The target is a WxcM-like domain-containing protein from Desulfovibrio sp. X2.

Target sequence: MHPKLTIVNLPVTGEFRPTKRAADDRGELHLIEDGASFGHLACFTLRPGPGRFRGGHSHRVRSEHLYVVSGSFEIECADLDTGERFALRLAPGDKAVIRPGLAHRLRALGEAGAGEATAVEYYEGAYDRDDDIPYAFDG

Starting minibinder: GKISIVLEEFEDGSVEVKIKVDSENADPSQLAAVAEQIGKAYLKSKGNPNARVERTLNAKEAVVRLTPEKR

Every structure and outcome here is a computational prediction, not a laboratory measurement.

Q: In the binder's first strand, Ser4 grazes the target's Glu33, Asp34 and Gly35, and Val6 rests on the target's Leu31. What do the mutations S4K and V6I do?

A: Predicted binding is essentially unchanged, so the starting design stays. Lys4 forms a salt bridge with the target's Asp34, and Ile6 keeps the same partner. The added charge pair brings no evident gain.

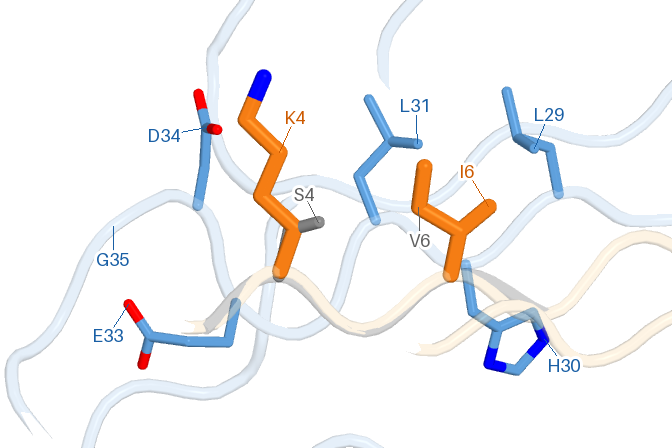
S4K and V6I near the target's Leu31 and Asp34, with old side chains gray, new ones orange and target residues blue. These views use one predicted model apiece and draw its polar contacts as dashes; the description keeps to bonds found in a majority of the models.

Q: The binder's Leu7 pairs its backbone with the target's His30 and leans on it, while Val21, in the second strand, meets the target's Phe38. How do L7I and V21S fare?

A: They are predicted to weaken binding greatly. Both keep their partners, and Ile7 also reaches the target's Ile32, so the contacts do not explain the loss.

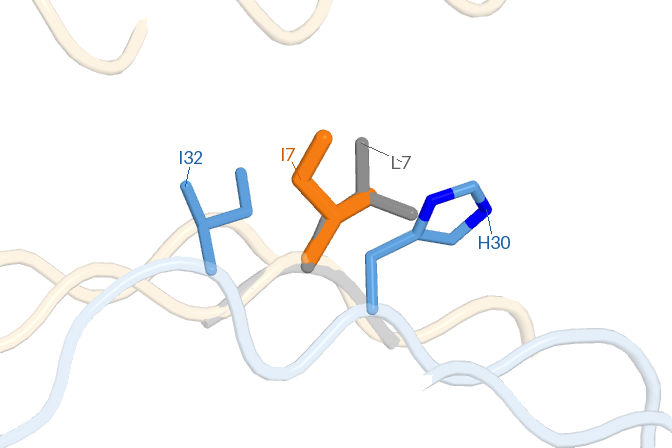
L7I beside the target's His30 and Ile32.

Q: The binder's Ile5 makes backbone hydrogen bonds with the target's Ile32 and Glu33 and nestles against them and Tyr122. What if I5N is combined with S4H, at the lightly engaged serine?

A: Predicted binding weakens sharply, and no reliable placement emerges. A polar asparagine plausibly suits this largely hydrophobic spot poorly, though His4 may contribute.

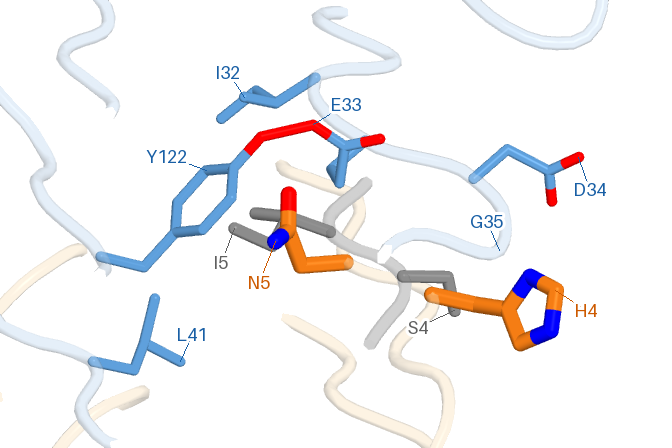
I5N and S4H with the target's Ile32, Glu33, Asp34 and Tyr122.

Q: The binder's Glu9 lies against the target's Gly27 and Glu28, bonding to the latter's backbone despite their like charges. Ala41, in the binder's helix, touches the target's Thr118. What follows from E9N and A41V?

A: The pair is predicted to weaken binding severely, leaving the binder's position uncertain. Any relief from charge repulsion may be outweighed by lost contacts or crowding from valine.

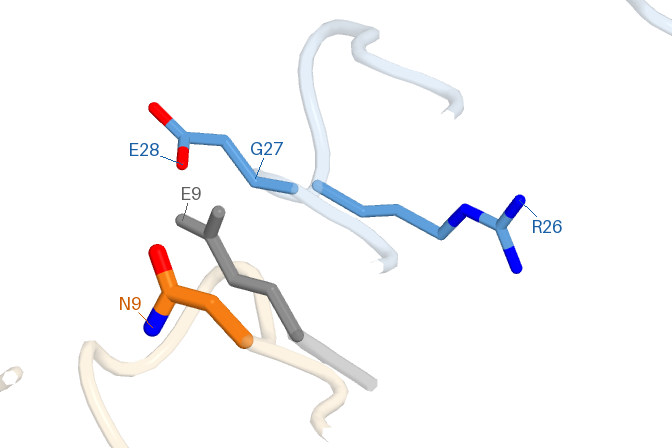
E9N near the target's Arg26, Gly27 and Glu28.

Q: What about I5V and E9R, shortening the binder's side chain at the target's Tyr122 and reversing the charge beside the target's Glu28?

A: A large weakening of binding is predicted. Val5 loses Tyr122, and Arg9 loses Gly27 without forming a salt bridge to Glu28. The binder's Tyr42 also replaces its Ile38 against the target's Val69. Opposite charges, it seems, need suitable geometry to help.

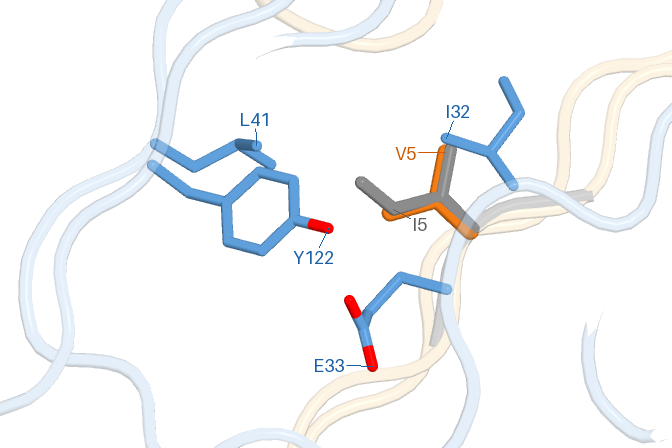
I5V with the target's Ile32, Glu33 and Tyr122.

Q: The binder's Lys2 touches the target's Gly35, and Lys46, in the helix, forms a salt bridge with the target's Glu28. What do K2I and K46Y do?

A: They are predicted to weaken binding heavily, with no dependable pose. Removing positive charges that face an acidic stretch of the target is a possible cause.

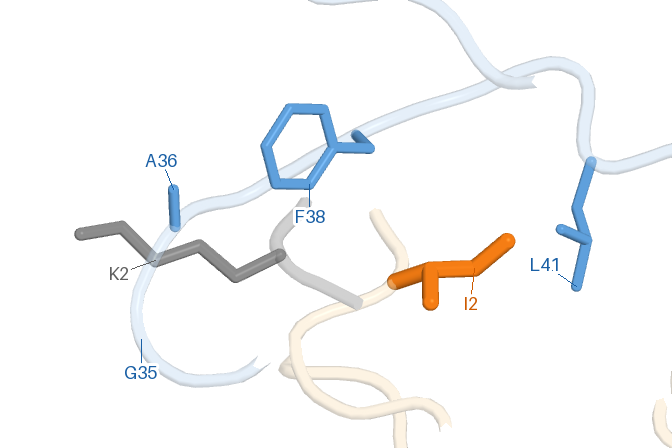
K2I near the target's Gly35, Ala36 and Phe38.

Q: The binder's Ile5 reaches the target's Tyr122, and Leu7 sits on the target's His30. How does I5V fare with L7M?

A: This round is predicted to weaken binding. Met7 keeps His30, but Val5 again misses Tyr122, and the binder's Glu9 loses a hydrogen bond to the target's Glu28. Valine is probably too short to fill this site.

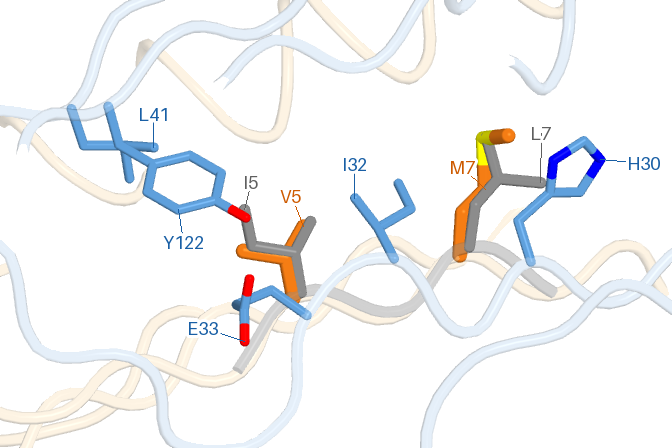
I5V and L7M with the target's His30, Ile32 and Tyr122.

Q: In the binder's helix, Leu31 brushes the target's Leu41, and Tyr42 hydrogen-bonds to the target's Glu28. What comes of L31M and Y42L?

A: Binding is predicted to weaken substantially. Met31 finds no lasting partner, and Leu42 touches the target's Val69 but cannot replace the hydrogen bond. The binder's Lys46 also loses its bridge to Glu28. New hydrogen bonds from the binder's Ser4 and Glu9 apparently fail to compensate.

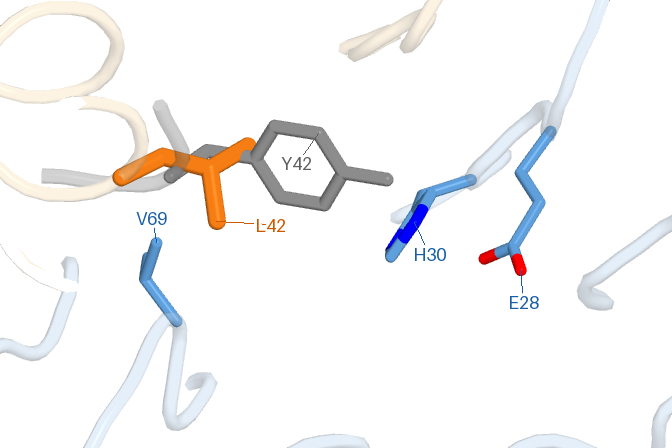
Y42L among the target's Glu28, His30 and Val69.

Q: What happens with I5K and Y42H, which change the binder's contacts with the target's Ile32 and Tyr122 and with its Glu28?

A: Predicted binding is much weaker, and the complex has no trustworthy arrangement. Lysine would bring a charge into a hydrophobic site, and the shorter histidine may not reach Glu28.

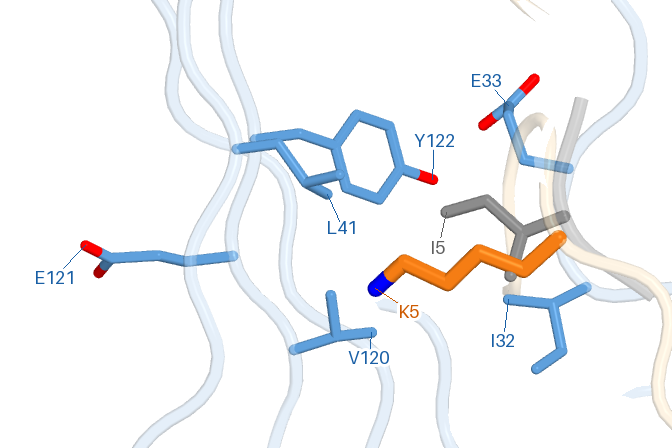
I5K laid onto the earlier design's pose, near the target's Ile32, Leu41 and Tyr122.

Q: The binder's Ile5 still lies against the target's Ile32, Glu33 and Tyr122, and Val21 against the target's Phe38. What do I5Y and V21T do?

A: They are predicted to strengthen binding, and this becomes the best design so far. The pose shifts: Tyr5 now pairs its backbone with the target's His30, adds a further hydrogen bond to it and touches Ile32. The binder's Gly1 moves from the target's Phe38 to Gly35 and Ala36, while Thr21 keeps Phe38. The strand appears to slide by two residues, perhaps to accommodate the ring, though neither mutation is tested alone.

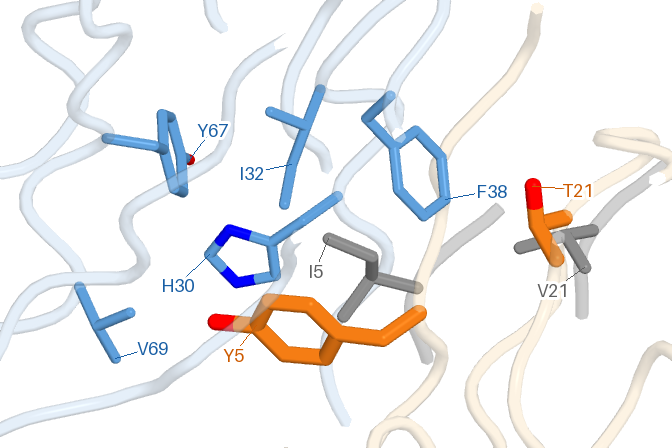
I5Y and V21T with the target's His30, Ile32 and Phe38, the old binder laid onto the new pose.

Q: With Tyr5 and Thr21 carried forward, the binder's Leu31 skims the target's Leu41, and Ala41 meets the target's Thr118. How do L31N and A41H fare?

A: The prediction is weaker binding. Asn31 stays marginal, and His41 only grazes the target's Thr118 and Glu116. Alanine may let the helix sit closer than a bulky ring does.

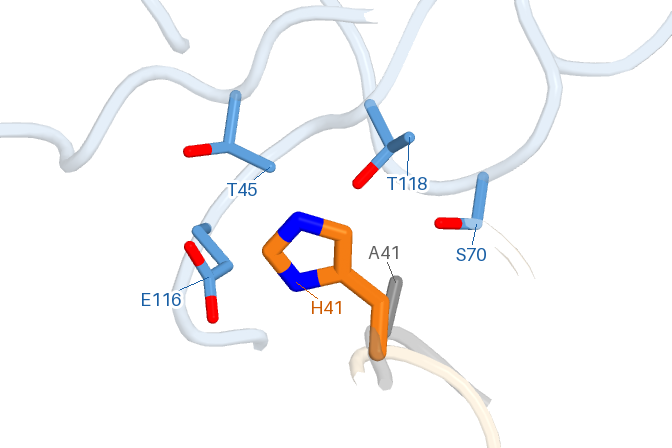
A41H near the target's Glu116 and Thr118.

Q: The binder's Leu7 now pairs with the backbone of the target's Glu28, and Gln30, in the helix, lightly touches the target's Gly39, His40 and Leu41. What about L7I and Q30T?

A: Together they are predicted to weaken binding greatly. Ile7 keeps its backbone bond, while Thr30 retains only faint contact with Leu41. Such small changes do not readily explain the loss, although both L7I variants fare poorly.

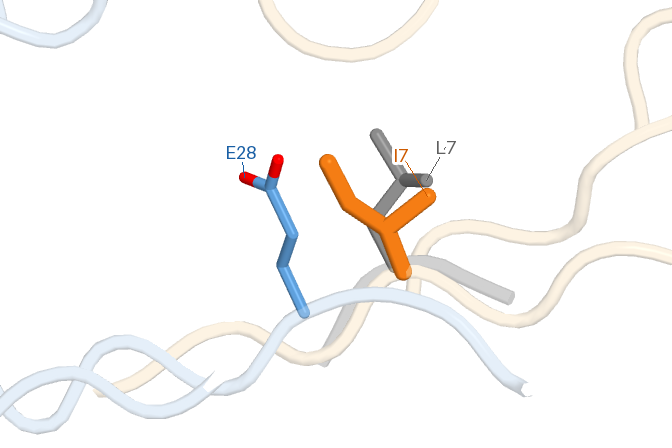
L7I beside the target's Glu28.

Q: The binder's Lys44, in the helix, forms a salt bridge with the target's Glu116. What if K44D accompanies Q30S, which shortens the glutamine near the target's Leu41?

A: Predicted binding weakens steeply, without a settled pose. Aspartate would turn attraction to Glu116 into repulsion, a likely contributor.

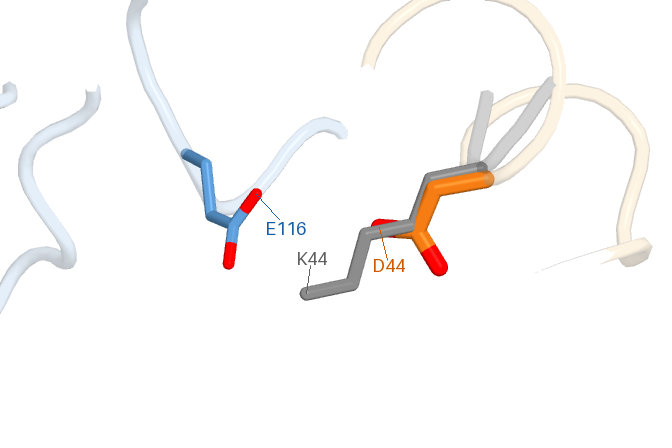
K44D laid onto the earlier design's pose, beside the target's Glu116.

Q: The binder's Lys2 now rests on the target's Asp34, and Ser23, in a loop, on the target's Phe38. What do K2R and S23I do?

A: They are predicted to weaken binding. Arg2 gains a salt bridge with Asp34, and Ile23 adds the target's Gly39, so the contacts leave the decline unexplained.

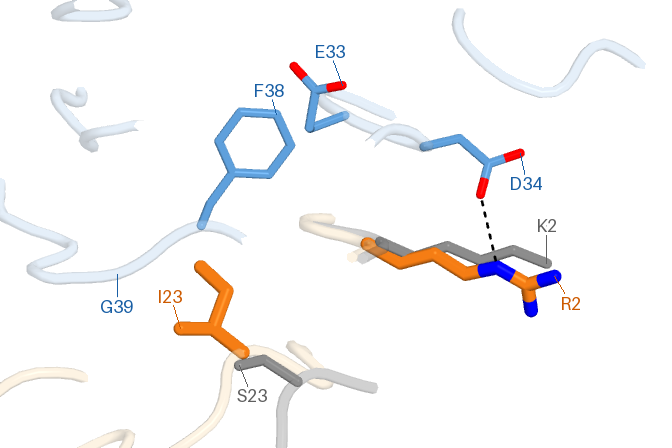
K2R and S23I with the target's Asp34, Phe38 and Gly39.

Q: The binder's loop residue Asn25 just reaches the target's Phe38, and Ile38, in the helix, sits on the target's Val69. What follows from N25R and I38W?

A: Much weaker binding is predicted, and the binder cannot be placed reliably. Tryptophan may be too large for the space between helix and sheet, though Arg25 could also matter.

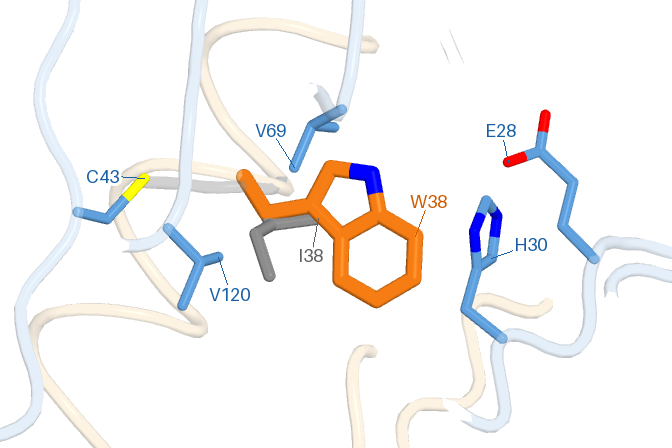
I38W laid onto the earlier design's pose, near the target's Cys43, Val69 and Val120.

Q: In the binder's helix, Gln37 lies on the target's Cys43, and Ala41 on the target's Thr118. How do Q37F and A41K fare?

A: The combination is predicted to weaken binding. Phe37 spreads across the target's Cys43, Phe44, Thr45 and Thr118. Lys41 trades Thr118 for Thr45 and a salt bridge to Glu116. The added bulk may keep the helix from seating well, despite its wider reach.

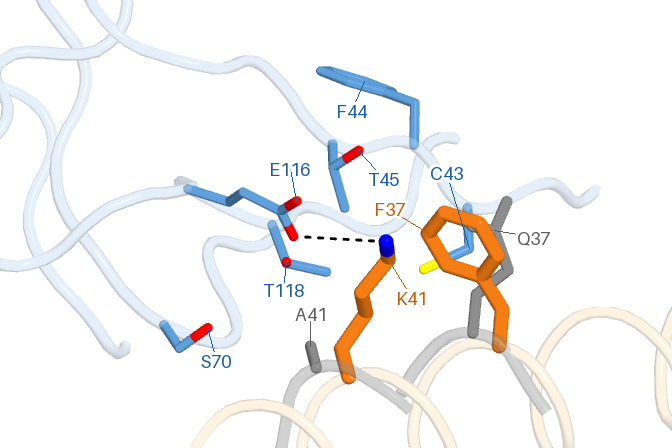
Q37F and A41K with the target's Cys43, Thr45, Glu116 and Thr118.

Q: What about L31Q and I38V, at the binder's faint contact with the target's Leu41 and its firmer one with Val69?

A: Binding is predicted to weaken drastically, and no convincing pose appears. Valine may leave a gap at Val69, while a polar residue at 31 could disturb the binder's own fold.

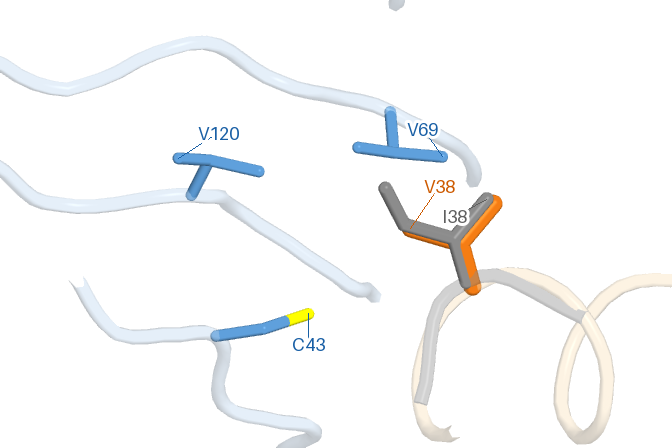
I38V laid onto the earlier design's pose, near the target's Cys43, Val69 and Val120.

Q: The binder's Val6 now only skirts the target's Glu28 and Leu29, and Ser23 touches the target's Phe38. What do V6R and S23M do?

A: They are predicted to strengthen binding, and both carry forward in the new best design so far. Arg6 settles against Leu29, and Met23 extends along the target's Phe38, Gly39, His40 and Leu41. Long, flexible side chains may follow this surface better than branched ones, though the credit cannot be divided.

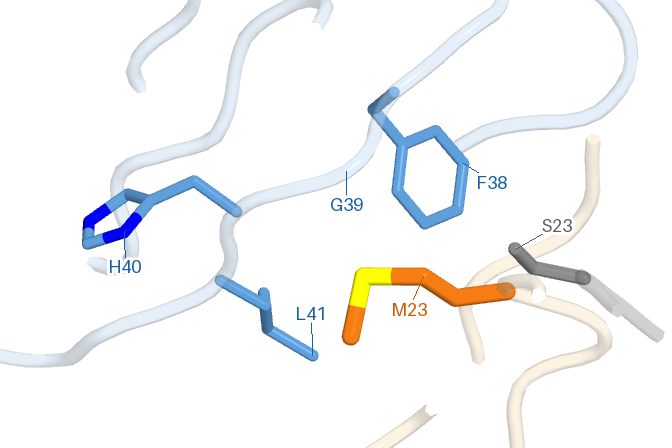
S23M along the target's Phe38, Gly39, His40 and Leu41.

Q: The binder's Leu7 pairs with the target's Glu28, and Gln37 now hydrogen-bonds to the backbone of the target's Cys43 while lying against it. What comes of L7E and Q37R?

A: A major weakening of binding is predicted, with the pose unresolved. Glu7 would put a like charge near Glu28, and arginine may be too long to reproduce glutamine's fit.

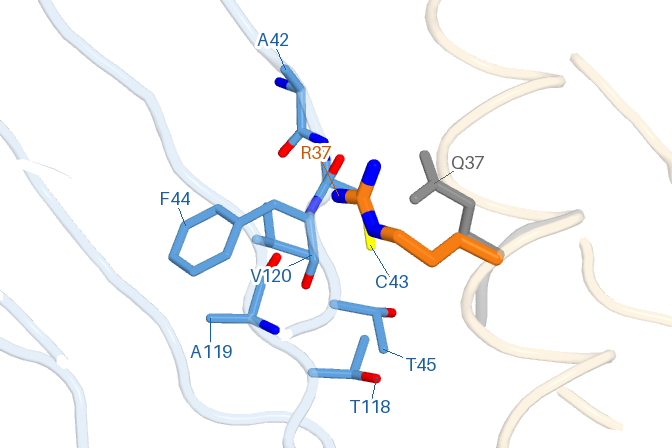
Q37R laid onto the earlier design's pose, near the target's Cys43, Thr45 and Thr118.

The best design overall carries I5Y, V6R, V21T and S23M: GKISYRLEEFEDGSVEVKIKTDMENADPSQLAAVAEQIGKAYLKSKGNPNARVERTLNAKEAVVRLTPEKR

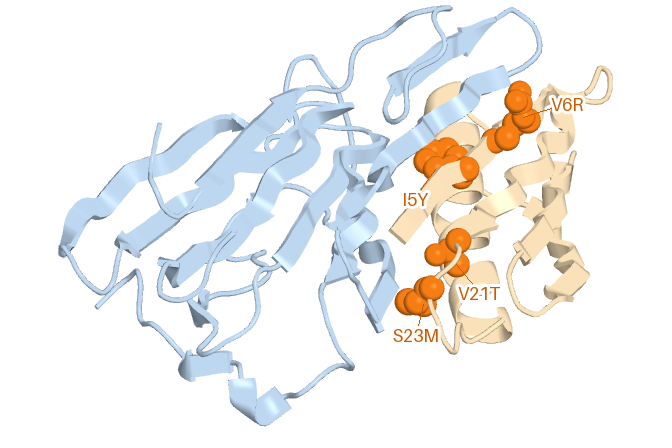
The final complex, with the target pale blue, the binder pale orange and side chains that differ from the start as orange spheres.

The predictions favor a binder whose first strand pairs with the target's backbone from Arg26 to Ala36. In the final, confidently modelled interface, the binder's Ile3 fills the hydrophobic site that Ile5 once held, touching the target's Ile32, Phe38, Leu41 and Tyr122. The binder's Tyr5 offers a ring and a hydrogen bond to the target's His30, and long side chains at 6 and 23 cover the target's Leu29 and its Phe38 to Leu41 stretch.

On the binder's helix, the favored residues are glutamines at 30 and 37 to bond with the backbone of the target's Leu41 and Cys43, and medium hydrophobic residues at 34 and 38 against the target's Ala42 and Val69. A small residue at 41 meets the target's Thr118, and a positive one at 44 meets its Glu116.

Because the mutations come in pairs, the cautions are inferences. The predictions disfavor short or polar residues in the Tyr122 site, extra bulk at binder positions 37, 38 and 41, and acids facing the target's Glu116. They also favor keeping the binder's Leu7, Leu31 and Tyr42. Extra salt bridges to the target's Asp34 show no predicted benefit.